The binder covers a surface that is largely greasy, with charged and polar groups around and within it. Strands supply one part of this surface, and loops rich in glycine, proline and aromatic residues supply the rest. It belongs to the target, a carboxyltransferase domain-containing protein from Alphaproteobacteria. The binder is a minibinder of 71 residues.

Target sequence: MSPENSPSSPVFLSAGDTALVIQYGEVVDVSINRMVRQLAHAVRQLDTPGIVDIVPTMRSLMIHYDPLSLTKQALIDAVQPLLYNLEELEENNRKWLIPVCYEGEFAPDIDEVSKTTNTTIDEIVRQHTLLELEVFMMGFLPGFPYIGLLPEVFDLPRRIEPRVYIPPRSISVAARQTTIYTINSPGGWHLIGRTPVDFYDADRDEPILVCAGDRIKFKSIPSSEFTEIEKGVKAGDYNLELE

Starting binder sequence: RWRDEFLMIARHKKTGEYYRFERDADGELSATDDDGEPLSPDQISPDFVPDVFFSDDWEVLHQSYRLYKER

On the target, the loop residues F140, L141 and P142 form a hydrophobic patch beside M137 and Y146. R158 offers positive charge near G187, G188 and W189, while D203 offers negative charge near A202. In the starting model, the binder's first strand runs along A202, its helix lies near R158 and W189, and its last strand reaches H64 and I208.

Every structure here, and every stated effect on binding, comes from a prediction model and not from a laboratory test.

## Mutant 1: R23Y + F53M

Problem: The binder's R23 sits on its second strand and F53 on its helix. What happens when a charged residue becomes aromatic and an aromatic one becomes a flexible thioether chain?

Solution: The double mutant comes out behind the starting design in the prediction, so neither substitution is kept. In the starting model, R23 lies against target L141 and P142, and F53 against T57 and M137. The mutant's placement is too uncertain for its new contacts to be read. One possible reason is the loss of F53's flat aromatic ring, but the pair cannot be separated.

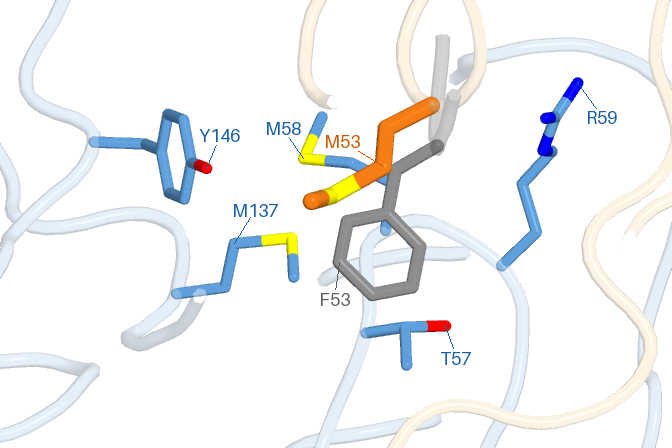
Close-up of F53M near target residues T57, M58, R59, M137 and Y146, with the old side chain in gray, the new one in orange and the target in blue. Here and below, any dashes link polar atoms that lie close in one sampled model; the text counts only contacts that most of the models share.

## Mutant 2: H62E

Problem: H62 lies on the binder's last strand. Can an acidic side chain stand in for the imidazole ring?

Solution: In the prediction this mutant comes out level with the starting design, which remains the current lead. H62 rests against target H64, and E62 does the same. With that contact preserved, the even result is unsurprising, though it gives no reason to carry the substitution forward.

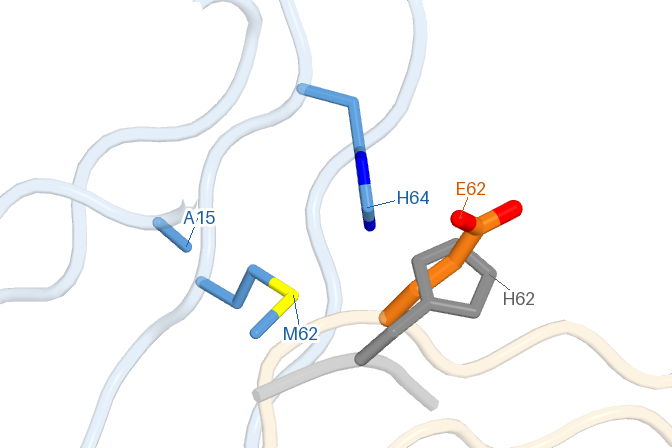
Close-up of H62E near target residues A15, M62 and H64.

## Mutant 3: S55F + L61I

Problem: S55 is in the loop after the helix, and L61 is on the last strand. Does the interface accept a large aromatic ring at 55 along with a reshaped aliphatic chain at 61?

Solution: Behind the current lead is where the prediction puts this pair, and both substitutions are dropped. Beforehand, S55 makes only slight contact with target R59, and L61 only slight contact with A15 and M62. The model finds no dependable placement for the mutant, so the contacts cannot say why. The bulk of F55 may be hard to fit, but L61I changes at the same time.

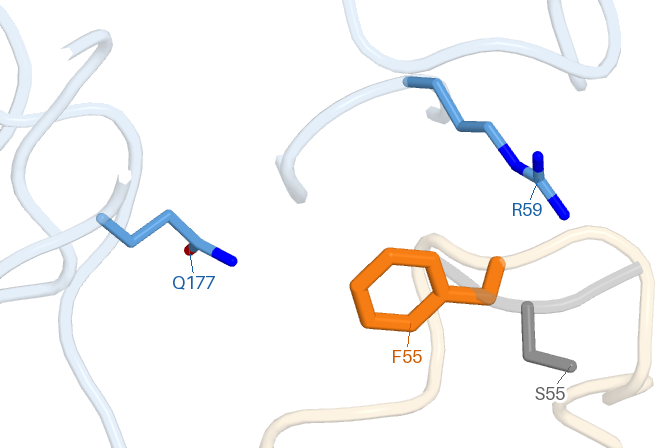
Close-up of S55F near target residues R59 and Q177, with the mutant laid onto the earlier design's pose.

## Mutant 4: P50D + S55L

Problem: P50 is on the helix, and S55 is in the loop that follows. What if the first becomes acidic and the second becomes greasy?

Solution: This mutant comes out ahead in the prediction and becomes the current lead, carrying both substitutions. P50 had rested on target Y146 and W189. D50 instead forms a salt bridge with R158, hydrogen-bonds to the backbone of G188, and touches P162 and G187. L55 now lies against Y146, and its backbone hydrogen-bonds to R59.

The whole binder also shifts. A likely contribution is the pairing of opposite charges at R158 and of greasy surfaces at Y146, but the two effects are not isolated.

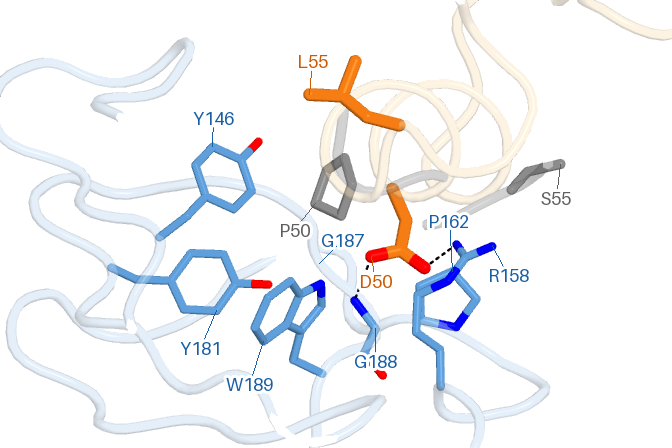
Close-up of P50D and S55L near target residues Y146, R158, P162, Y181, G187, G188 and W189, with the old binder laid onto the new pose.

## Mutant 5: D4A + D50A

Problem: D4 is on the first strand and D50 on the helix. Can the binder give up two negative charges, one of them only just introduced?

Solution: Yes, according to the prediction: the double mutant comes out ahead, and both alanines join the current lead. A4 leaves target P142 and makes only faint contact with Y200. A50 loses the salt bridge with R158 and the hydrogen bonds, but keeps its contact with P162 and G187.

Since the binder's neighboring D51 still forms a salt bridge with R158, the charge at 50 may be dispensable. How much each alanine contributes remains unknown.

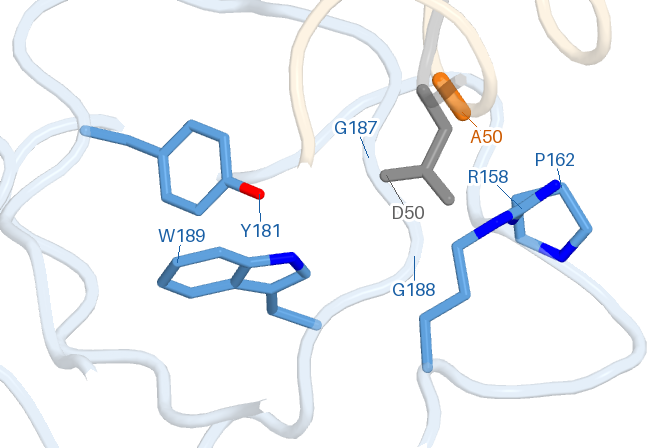
Close-up of D50A near target residues R158, P162, Y181, G187, G188 and W189.

## Mutant 6: Q63M

Problem: Q63 is on the last strand. Is a polar amide or a greasy thioether chain the better choice here?

Solution: With this single substitution the mutant comes out ahead in the prediction, and M63 enters the current lead. Q63 touches target M137 and G139 and hydrogen-bonds to the backbone of G139. M63 gives up that bond, keeps both contacts and adds F140. The inference is that a hydrophobic chain suits this greasy surface better than the amide does.

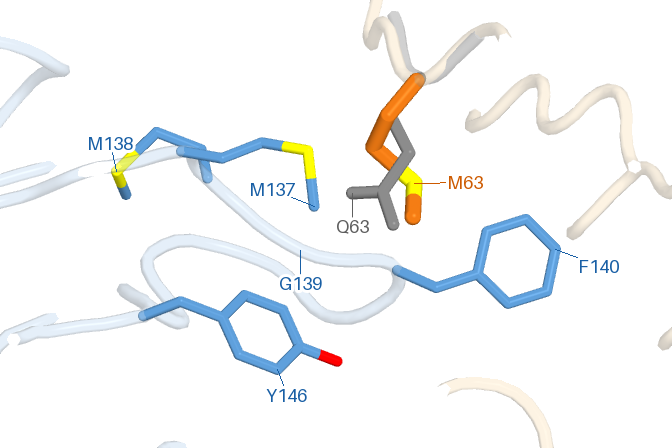
Close-up of Q63M near target residues M137, M138, G139, F140 and Y146.

## Mutant 7: R1Q + H62E

Problem: R1 begins the binder, and H62 is on the last strand. What happens if the first loses its positive charge while the second, revisited in a changed design, becomes negative?

Solution: The prediction places this pair far behind the current lead, which stays as it is. R1 has a salt bridge with target D203; Q1 keeps only a hydrogen bond there. H62 touches V55, M62 and H64 and hydrogen-bonds to H64, whereas E62 retains only the contact with H64.

The pose shifts too, and F6 loses L141 and P142. Losing the charge pair at D203 may hurt, but the pair does not show which substitution matters more.

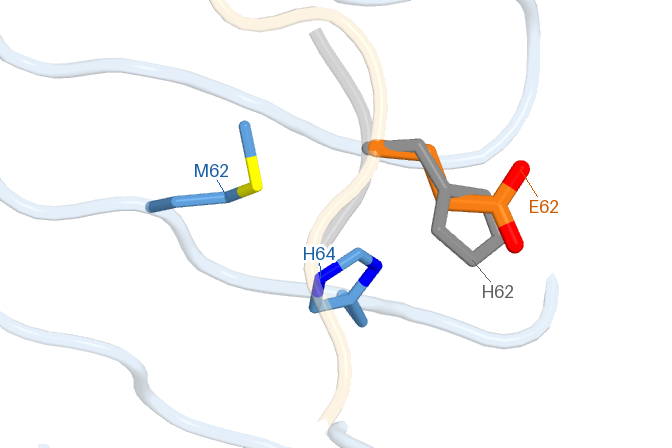
Close-up of H62E near target residues M62 and H64, with the old binder laid onto the new pose.

## Mutant 8: F53W

Problem: F53 is on the helix. Would a larger aromatic ring, with a polar NH group, do better?

Solution: W53 comes out behind in the prediction, and F53 stays. The phenylalanine touches target M58 and Y146. The tryptophan touches P56, T57, M58 and M137 and hydrogen-bonds to the backbone of P56, so its own contacts grow.

Elsewhere the pose moves: F6 loses L141 and P142, and W2 loses a hydrogen bond to the backbone of D205. The extra bulk may cost more across the interface than it gains locally.

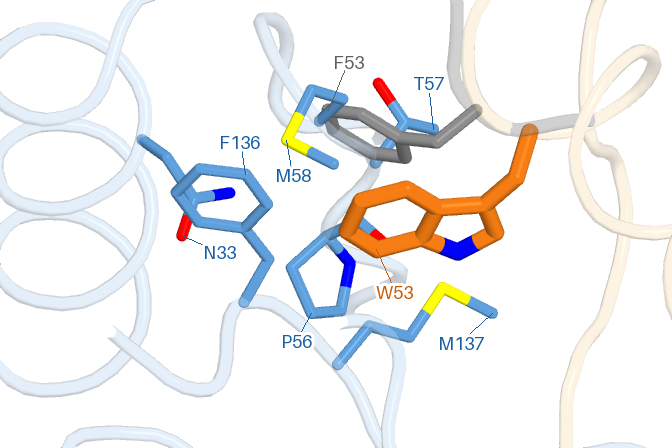
Close-up of F53W near target residues N33, P56, T57, M58, F136 and M137, with the old binder laid onto the new pose.

## Mutant 9: P46F + E59M

Problem: P46 is at the start of the helix, and E59 is on the last strand. Can both positions turn into larger or greasier side chains?

Solution: Far behind is the predicted result, and the current lead is unchanged. P46 rests on target P186, while F46 finds no lasting contact. The binder's E59 has a salt bridge with the target's R59; M59 has no charge to replace it and only grazes Q23. That lost charge pair is a plausible cost, but P46F and the shifted pose may matter as much.

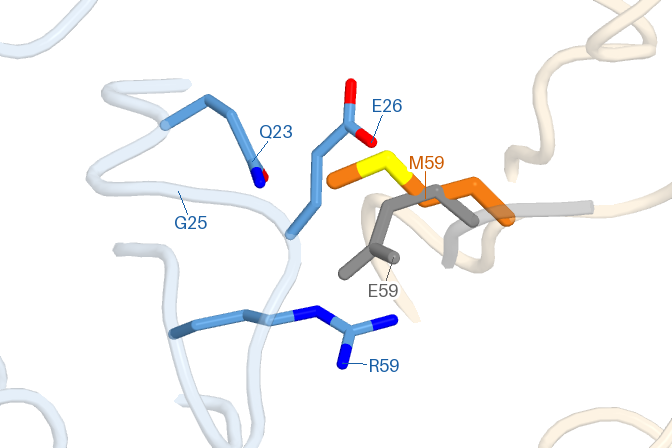
Close-up of E59M near target residues Q23, G25, E26 and R59, with the old binder laid onto the new pose.

## Mutant 10: R23Y + L29I

Problem: R23 and L29 sit on neighboring strands. Does tyrosine at 23 work in this design, with a branched aliphatic residue at 29?

Solution: The pair comes out behind in the prediction, so R23 and L29 remain. R23 touches target F140 and hydrogen-bonds to its backbone. Y23 turns to L141, P142 and I183 instead, while I29 keeps L29's contact with F140. W2 also loses its hydrogen bond to the backbone of D205. These contacts include gains and losses, and they do not settle the cause.

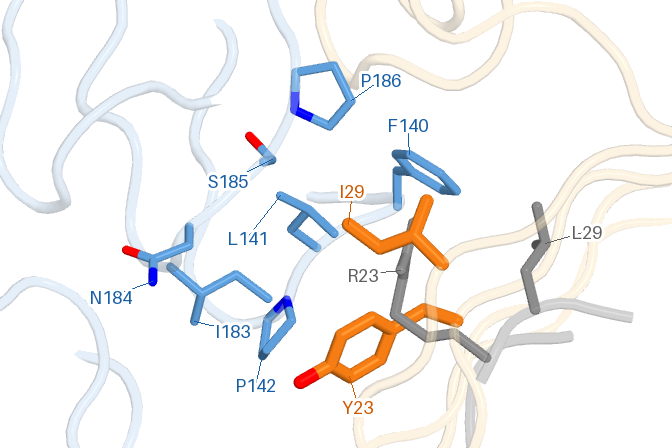
Close-up of R23Y and L29I near target residues F140, L141, P142, I183, N184, S185 and P186.

## Mutant 11: F54V

Problem: F54 is in the loop just after the helix. Is a small aliphatic side chain enough here?

Solution: It seems not: V54 alone puts the mutant far behind in the prediction, and F54 is retained. The phenylalanine touches target R158, A174, A175 and W189. The valine reaches only M58, in a shifted pose. Valine is smaller and lacks an aromatic ring, which probably leaves this site poorly filled.

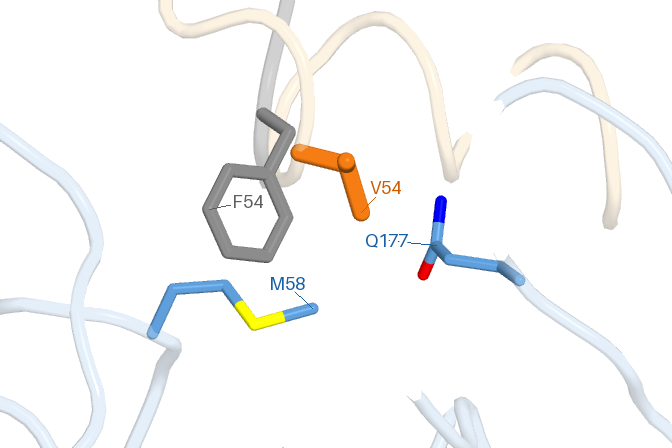
Close-up of F54V near target residues M58 and Q177, with the old binder laid onto the new pose.

## Mutant 12: F21L + L29I

Problem: F21 and L29 occupy adjacent strands. Can an aromatic residue become aliphatic while its neighbor changes shape?

Solution: The mutant comes out ahead in the prediction, and both substitutions enter the current lead. L21 and I29 each keep the contact with target F140 that their predecessors had. R23 loses its hydrogen bond to the backbone of F140, so that bond does not appear essential. The listed contacts do not explain the gain, and the credit cannot be divided.

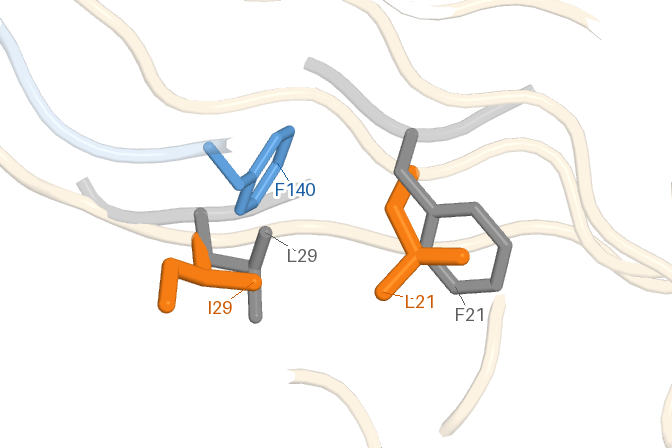
Close-up of L29I and F21L near target residue F140.

## Mutant 13: F6N + F54V

Problem: F6 is on the first strand, and F54 is in the loop after the helix. Can the updated design lose both aromatic rings?

Solution: The prediction puts this mutant far behind, and both phenylalanines stay. F6 touches target F140, L141 and P142. N6 keeps only F140, adding a hydrogen bond to its backbone. V54 holds on to R158 and W189 but loses P157 and A174. Reduced hydrophobic contact is a reasonable explanation, although the shares of the two substitutions are unknown.

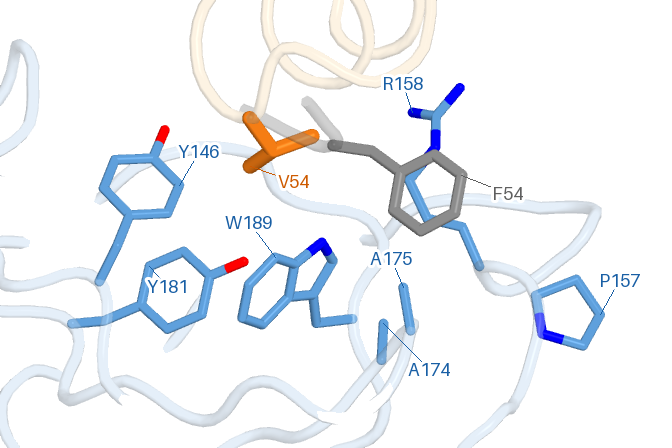
Close-up of F54V near target residues Y146, P157, R158, A174, A175, Y181 and W189.

## Mutant 14: P46N

Problem: P46 starts the helix. Would a polar amide serve in place of the proline ring?

Solution: On its own, this substitution leaves the mutant far behind in the prediction, and P46 is kept. The proline touches target V164 and P186; the asparagine barely meets P186. The pose also shifts, and M8 loses F140. A polar side chain probably suits this greasy contact poorly.

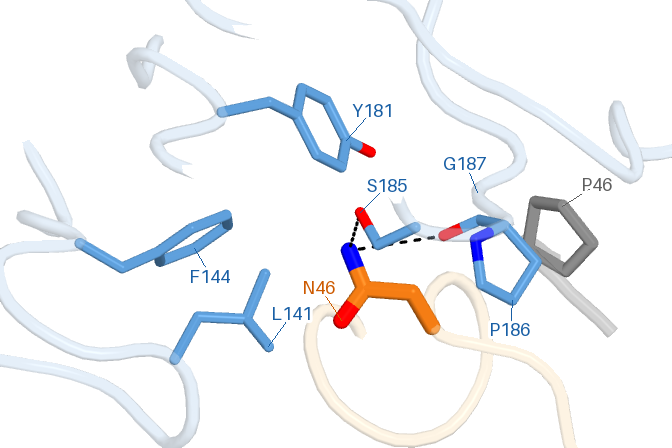
Close-up of P46N near target residues L141, F144, Y181, S185, P186 and G187, with the old binder laid onto the new pose.

## Mutant 15: M8F + M63H

Problem: M8 is on the first strand, and M63 is on the last. Can rings replace two flexible thioether chains?

Solution: This pair comes out far behind in the prediction, and both methionines stay. M8 touches target F140, while F8 has no stable contact. M63 touches M137, G139 and F140. H63 instead meets M62, and its backbone hydrogen-bonds to H64.

The binder shifts, and R23 loses F140 and L141. Loss of greasy contact around F140 may explain the drop, but the substitutions are not separated.

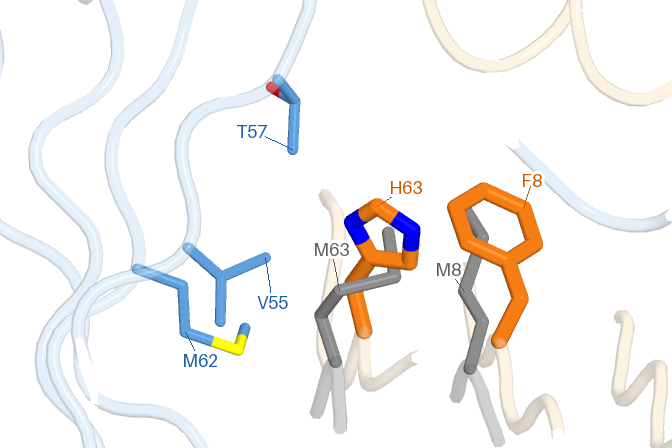
Close-up of M63H and M8F near target residues V55, T57 and M62, with the old binder laid onto the new pose.

## The design that remains

The overall best is the lead from F21L + L29I. Relative to the start, it carries D4A, F21L, L29I, P50A, S55L and Q63M, and it comes out far ahead in the prediction.

Final binder sequence: RWRAEFLMIARHKKTGEYYRLERDADGEISATDDDGEPLSPDQISPDFVADVFFLDDWEVLHMSYRLYKER

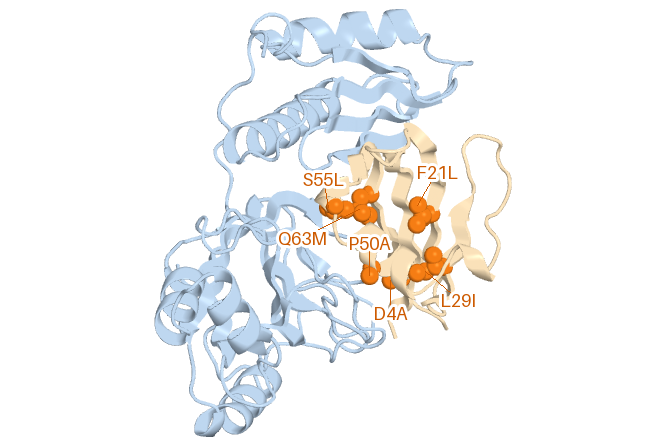
The whole final complex, with the target in pale blue, the binder in pale orange and the side chains that differ from the start shown as orange spheres.

## What this target wants from a binder

The predictions favor a hydrophobic center against target F140, L141, P142 and M137. Binder positions 6, 8, 21, 29, 53 and 63 supply it. Methionine at 63 has the clearest support, because it beats glutamine in a single substitution. Phenylalanine at 53 is favored over tryptophan, so a larger ring is not automatically better. Leucine at 21 and isoleucine at 29 are supported only as a pair.

Around that center, the predictions favor phenylalanine at 54, near R158 and W189, and proline at 46, near V164 and P186. Valine at 54 and asparagine at 46 each fall far behind alone. Leucine at 55, against M58 and Y146, belongs to a successful pair, so its own share is uncertain. Alanine is adequate at 50, where a salt bridge proves dispensable.

Charge appears most useful where it meets its opposite: R1 with target D203, D51 with target R158, and E59 with target R59. Neutral replacements at 1 and 59 fall far behind, though only in pairs, and 51 is never varied. Arginine at 23 is also the safer choice, since both pairs containing tyrosine there fall behind. Histidine at 62 can be kept: glutamate is level alone in the starting design and part of a poor pair later.

What the predictions advise against is trimming the ring at 54, placing a polar side chain at 46, or adding bulk at 53. They also suggest caution with any substitution that pulls the first strand away from the F140 patch.